User: The target is a DUF2922 domain-containing protein from Loigolactobacillus, or possibly one domain of it.

Target sequence: MNKYYQISFYFNGGVRASYHQQYDSVELAQQAINAAFTKKELLQIDGSVINTGKALGYAVTPANTVTPDQTVIWDML

Starting minibinder, 80 residues: SIEKLLRIAKKLIKEVEKVVGKAKNIEIKVNKERQLVLVIMKDVYVDVSKLDWDVLKKYNVILFPEDGDFNILVPEDNND

The two are predicted to dock like this:
């Protein structure tokens, strides 16, 4: 079973940037994303760049599908 | 302020143009309600790994391709 997680970063203006990434467990996903967020890293996801150092926060949720799409999607909440 | 976001957007356009050359068609959209600026560089492909990441990390920015265009989204800074 593929273990994909939806990763979201939230920004001012109600902006959310989200993408999918594979991890062995939700705990490992949370640890990796928390590390990037805490270190204020620029993340390159395919052709996109997310400045996590300027994000308000993040969320990691299990993905319900076996979708390999790692393209960043953004929307306004 | 929107004026500050527009200055950042223009600087980031120049950073992209250092990699891809002068863009032929650039749209700049302002959303005053949400305090953000969206730049759409029409028909531009950017290899983002070639951008100056030391510059990018200074700004609240999301860079992403969309439908053959390259977008620079500049939300208001949440520092301070």
């Amino acid at each position: 079973m593929n273990k994909y997680y939806q990763i979201s970063f939230y920004f001012n203006g109600g902006v959310r940037a989200s993408y999918h990434q594979q991890y062995d467990s939700v705990e490992l996903a949370q640890q990796a994303i928390n590390a990037a967020f805490t270190k204020k890293e620029l993340l390159q996801i395919d052709g996109s760049v997310i400045n996590t150092g300027k994000a308000l926060g993040y969320a990691v949720t299990p993905a319900n599908t076996v979708t390999p799409d790692q393209t960043v999607i953004w929307d306004m909440l | 302020s929107i004026e500050k976001l527009l200055r950042i957007a223009k600087k980031l356009i120049k950073e992209v143009e250092k990699v891809v050359g002068k863009a032929k068609n650039i749209e700049i959209k302002v959303n005053k309600e949400r305090q953000l600026v969206l730049v759409i560089m029409k028909d531009v492909y950017v290899d983002v790994s070639k951008l100056d990441w030391d510059v990018l990390k200074k700004y609240n920015v999301i860079l992403f391709p969309e439908d053959g265009d390259f977008n620079i989204l500049v939300p208001e800074d949440n520092n301070d």

What does the site look like?

Advisor: It consists mostly of strands. The target offers nonpolar side chains such as F11, V15, L42, V49, W74 and M76, alongside polar N12, Q44, N51 and K54. All structures and binding effects here are computed, not measured.

User: How do the binder edits V48N, W53Q and E66I alter the interaction?

Advisor: The predicted interaction is greatly diminished. In the starting binder, loop residue V48 rests against target Q44, G47 and V49, helix residue W53 meets L42 and Q44, and E66 has no lasting contact. The mutant cannot be placed reliably, perhaps because two hydrophobic contact residues turn polar.

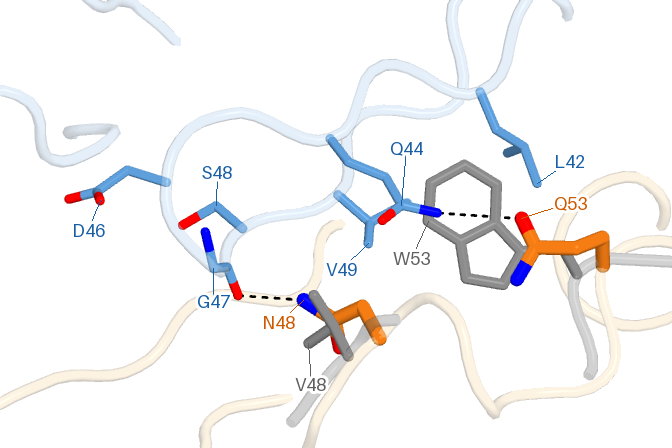
V48N and W53Q near target L42, Q44 and V49, with old side chains gray, new ones orange and target residues blue. Here and below, any dashes link polar atoms that lie close in one sampled model; some don't hold up in repeat predictions, and the text doesn't count them.

User: Would I62V disrupt binding?

Advisor: Yes, severely, according to the prediction. I62, in the binder's third strand, lies against target F11, and with valine no dependable bound arrangement emerges. Losing a methyl group may loosen that packing, at least in this design.

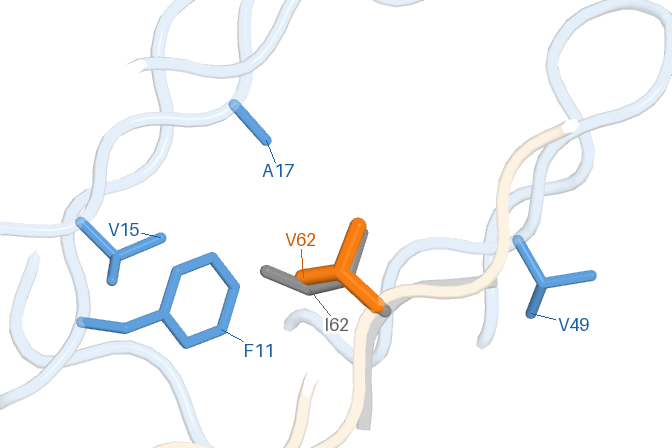
I62V beside target F11, V15, A17 and V49.

User: If V61I were the only difference from the running best, would binding remain the same?

Advisor: No, it is expected to fall sharply. Third-strand V61 only grazes target V49, I50 and N51, yet the mutant has no clear placement. Such faint contacts do not explain the loss.

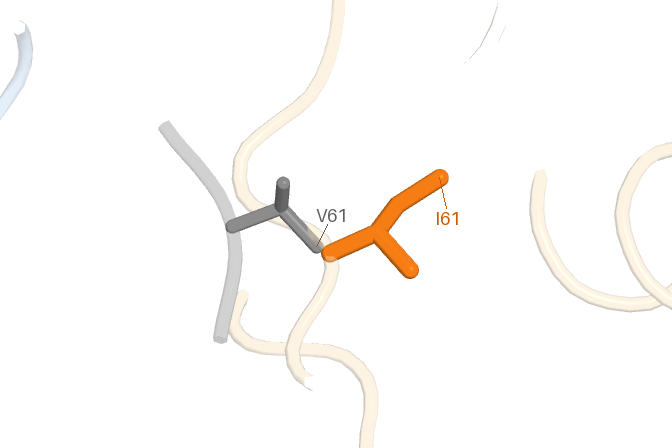
V61I, with no target residue close enough to be drawn.

User: What does V48N alone do to the interaction?

Advisor: It greatly weakens the modelled interaction and leaves the binder's position uncertain. Valine's fit against target Q44, G47 and V49 probably benefits from a nonpolar surface, whereas asparagine's amide is costly to bury without hydrogen-bond partners.

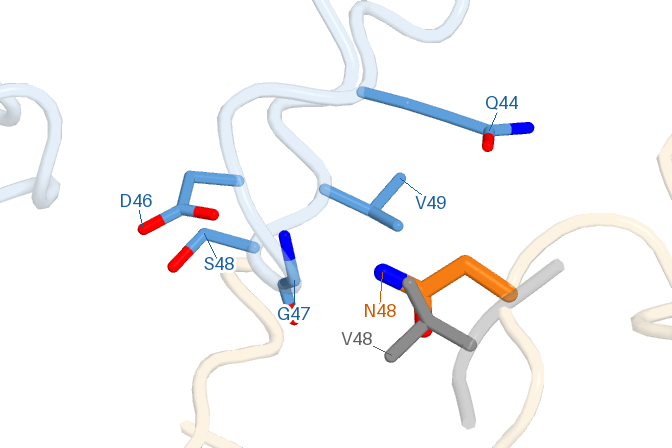
V48N near target Q44, G47 and V49.

User: Would L56V, L63Y, F70W and L73H disrupt binding?

Advisor: Yes, predicted binding is badly disrupted. Binder L63 pairs its backbone with target V49 and leans on it, while L73 covers target V15 and W74. Binder L56 and F70 make only glancing contact. The mutant yields no trustworthy complex, and no single edit can be blamed.

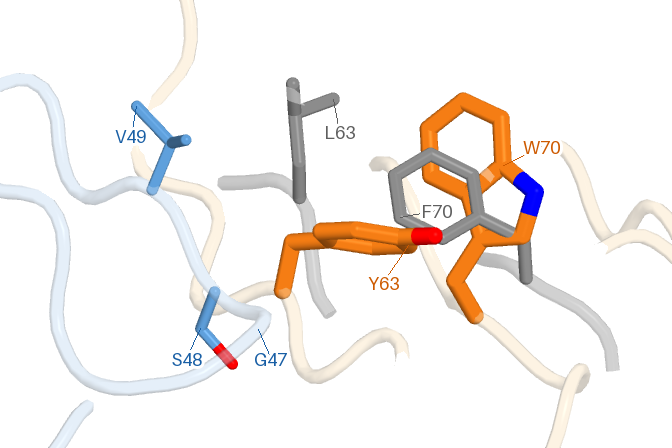
L63Y and F70W laid onto the earlier design's pose, near target G47, S48 and V49.

User: With L63W as the only difference, would binding remain the same?

Advisor: No, it is predicted to decrease. Tryptophan keeps both the backbone hydrogen bond and the packing with target V49, so the contacts leave the drop unexplained. The large ring may fit less comfortably where the strands pair.

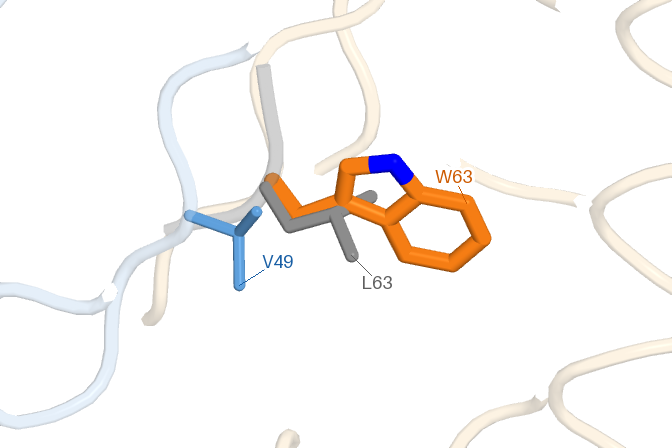
L63W beside target V49.

User: How does V61W alter the interaction?

Advisor: The computed interaction is much diminished. Valine's light touch on target V49, I50 and N51 gives way to an unsettled complex. Tryptophan may be too bulky here, though size alone hardly explains why isoleucine fares poorly too.

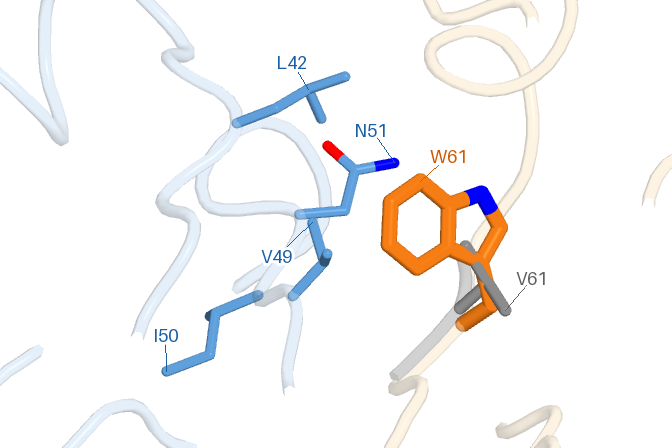
V61W near target L42, V49, I50 and N51.

User: Would N60W, L63T and F64L disrupt binding?

Advisor: Yes, a large loss is predicted. The original residues meet target K54, V49 and W74, respectively, and the mutant finds no convincing fit. Smaller side chains at 63 and 64 could strip hydrophobic surface from the third strand, but the edits are not separated.

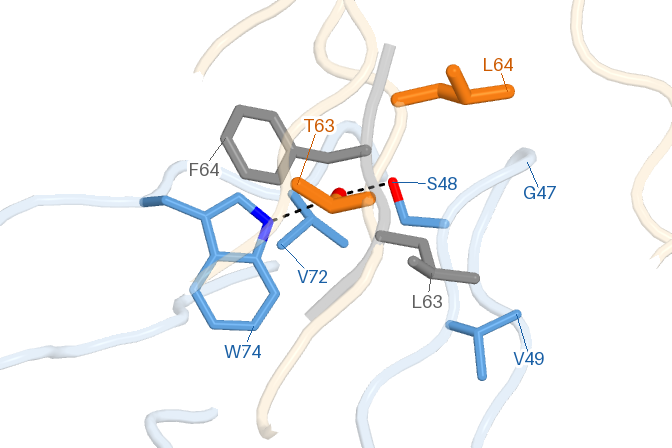
L63T and F64L near target V49, V72 and W74.

User: If R34L, V48Y and V61L were the only differences, would binding hold steady?

Advisor: No, it is expected to drop steeply, with no reliable placement. Binder loop residue R34 hydrogen-bonds to the backbone of target G13 and touches M76. Leucine's side chain cannot make that bond, and tyrosine at 48 may crowd target G47. V61L could contribute as well.

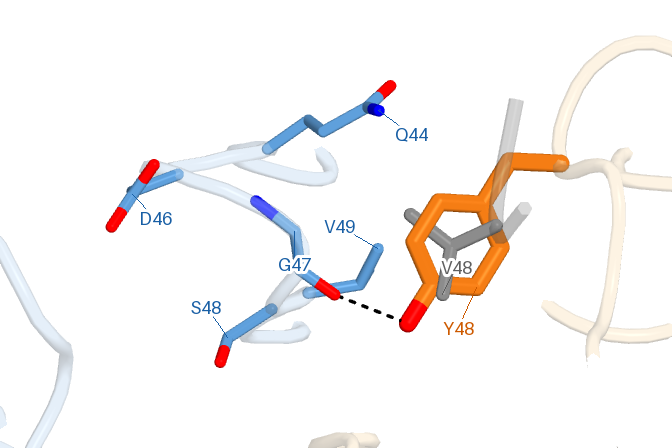
V48Y near target Q44, G47 and V49.

User: How do L63G, L73P and N78E change the interaction?

Advisor: The predicted interaction is far weaker. Beforehand, binder L63 contacts target V49, L73 contacts V15 and W74, and N78 contacts target L56. Afterwards the complex is poorly defined. Glycine and proline both tend to destabilize strands, a plausible cause.

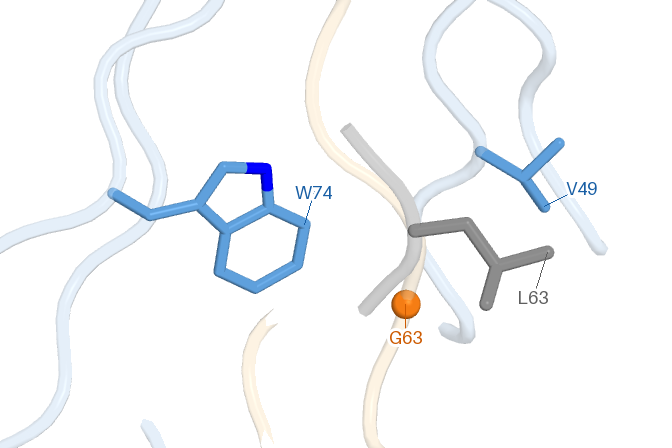
L63G near target V49 and W74.

User: Would P75I disrupt binding?

Advisor: No, it greatly enhances predicted binding. Proline in the binder's fourth strand just brushes target F11 and N12, whereas isoleucine settles against both and reaches V15. Binder L36 also gains contact with V15. A branched, strand-friendly side chain probably fills this largely hydrophobic patch better. This mutant replaces the starting design as the running best.

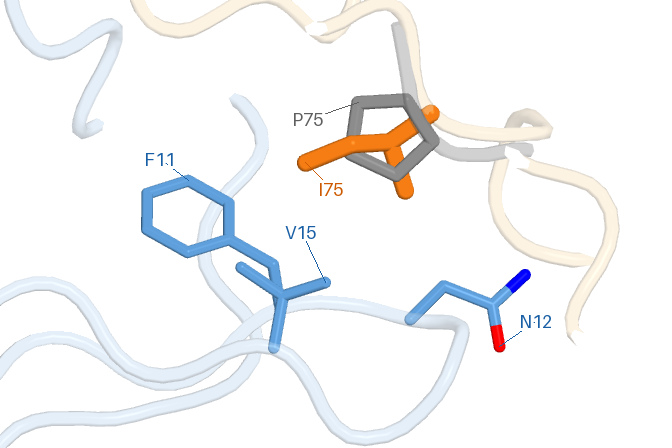
P75I beside target F11, N12 and V15.

User: If V61Q were the only difference from that running best, would binding remain the same?

Advisor: No, modelled binding falls sharply. V61 skims target V49 and N51, and with glutamine the binder has no settled position. A polar side chain may disturb the binder's own packing.

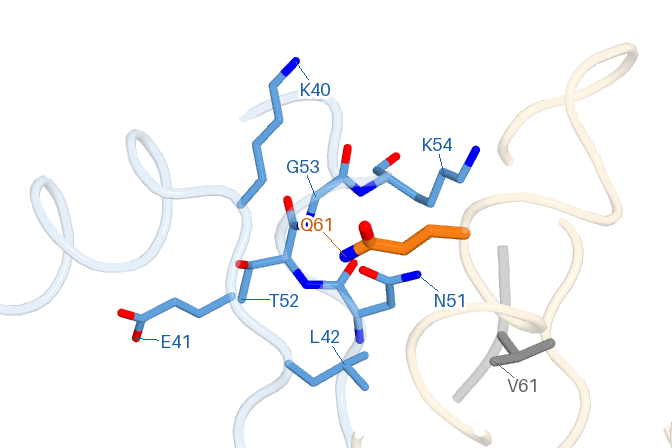
V61Q laid onto the earlier design's pose, near target L42, N51 and K54.

User: How do N60A, V61I and N78P alter the interaction?

Advisor: The predicted interaction is enhanced, and all three carry forward. In the binder's loops, A60 keeps the contact with target K54, while P78 trades a hydrogen bond to K54's backbone for packing against that residue and still touches target L56. I61 gains a backbone hydrogen bond with target N51. Binder I62 and D77 add packing with target A17 and K54, respectively.

Extended strand pairing may help. Since V61I alone fares badly in the starting design, its effect seems to depend on the surrounding edits.

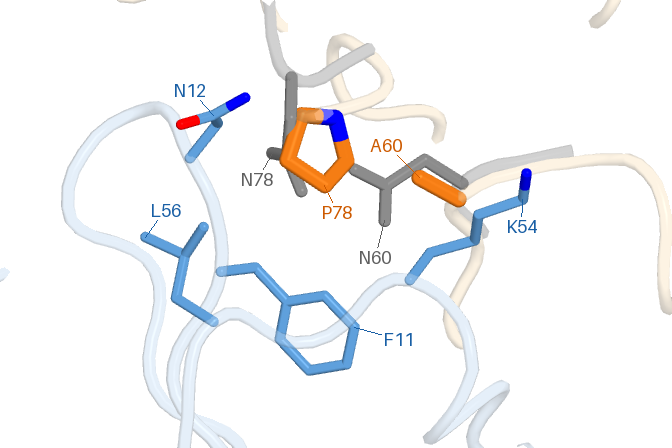
N78P and N60A near target F11, N12, K54 and L56.

User: Would R34N disrupt binding?

Advisor: No, predicted binding looks about the same. Asparagine loses the packing against target G13 but keeps the hydrogen bond to its backbone and the M76 contact, so a shorter donor appears sufficient. The running best retains R34.

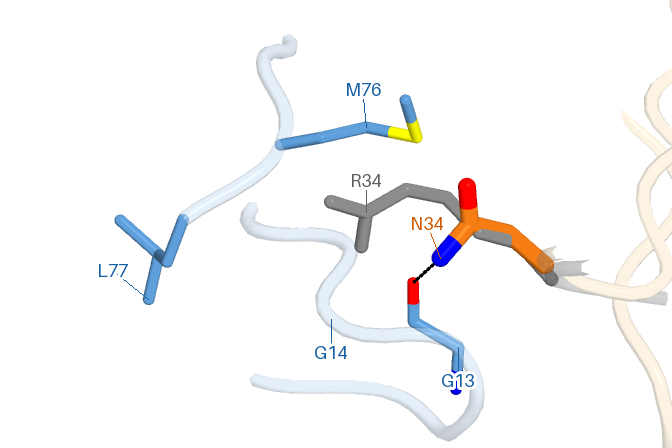
R34N near target G13, G14, M76 and L77.

User: With only R34K, I61L and L73I changed, would binding remain the same?

Advisor: No, it is computed to decrease, so these edits are dropped. K34 lacks the hydrogen bond to target G13, and binder I73 and L36 both lose target V15. L61 keeps its backbone bond to target N51 and adds packing there, while binder L56 gains contacts with L42 and N51. The losses apparently outweigh the gains.

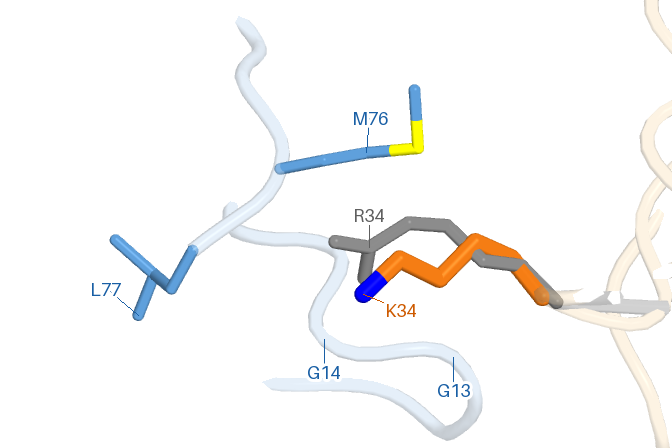
R34K near target G13, G14, M76 and L77.

User: How do L36F, V46P, I62V and E76R alter the interaction?

Advisor: The modelled interaction is enhanced, and the edits are kept. F36, in the binder's second strand, retains target V15 and M76 and adds W74, plausibly a good setting for an aromatic ring. V62 still meets target F11 and A17, despite faring poorly alone in the starting design. R76 preserves the backbone bond to target N12, and position 46 still has no stable contact.

Elsewhere, binder L56 gains target L42 and F64 gains V72, while L73 loses V15. No edit can take the credit alone.

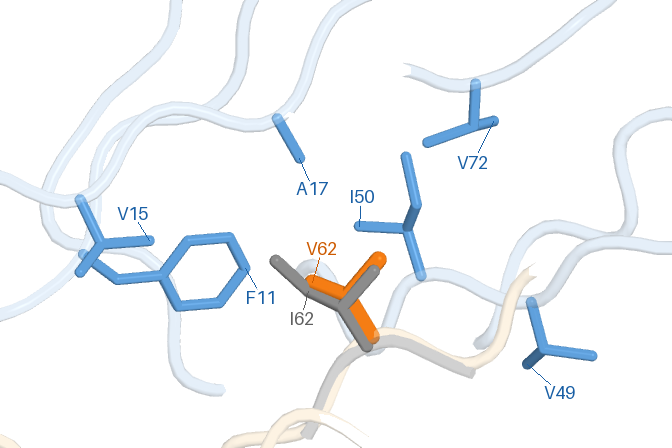
I62V near target F11, V15, A17 and V72.

User: Which design is best overall?

Advisor: This last mutant, predicted to bind far better than the start and with a confidently modelled interface. It carries L36F, V46P, N60A, V61I, I62V, P75I, E76R and N78P.

Final sequence: SIEKLLRIAKKLIKEVEKVVGKAKNIEIKVNKERQFVLVIMKDVYPDVSKLDWDVLKKYAIVLFPEDGDFNILVIRDPND

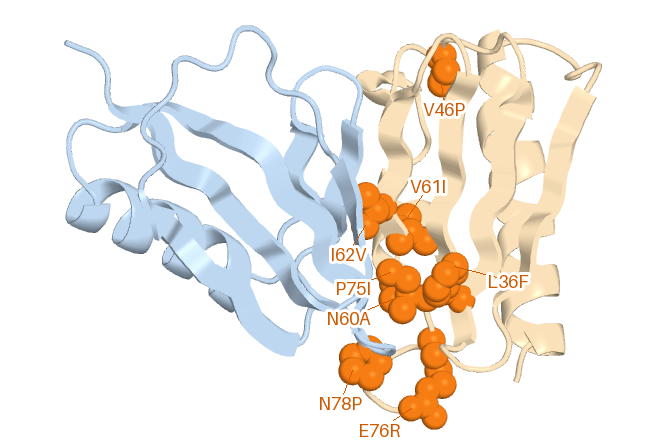
The final complex, with the target pale blue, the binder pale orange and side chains that differ from the start as orange spheres.

User: What does this target want from a binder?

Advisor: The predictions favor backbone pairing flanked by hydrophobic packing. Binder I61 and L63 pair with target N51 and V49. Isoleucine at 75, the only gain traced to a single edit, covers target F11, N12 and V15, with a branched aliphatic residue at 62 also on F11. Binder F36, F64 and L73 surround target W74, while compact V48 and aromatic W53 cover the region around Q44. Polar contacts complete the interface: a hydrogen-bond donor at 34 for target G13, and binder D77 in a salt bridge with target K54.

The predictions disfavor asparagine at 48, tryptophan at 61 or 63, and glutamine at 61. Glycine at 63 and proline at 73 look risky, though they appear only in combination. Conservative edits at 61 and 62 are best judged in the design that will carry them.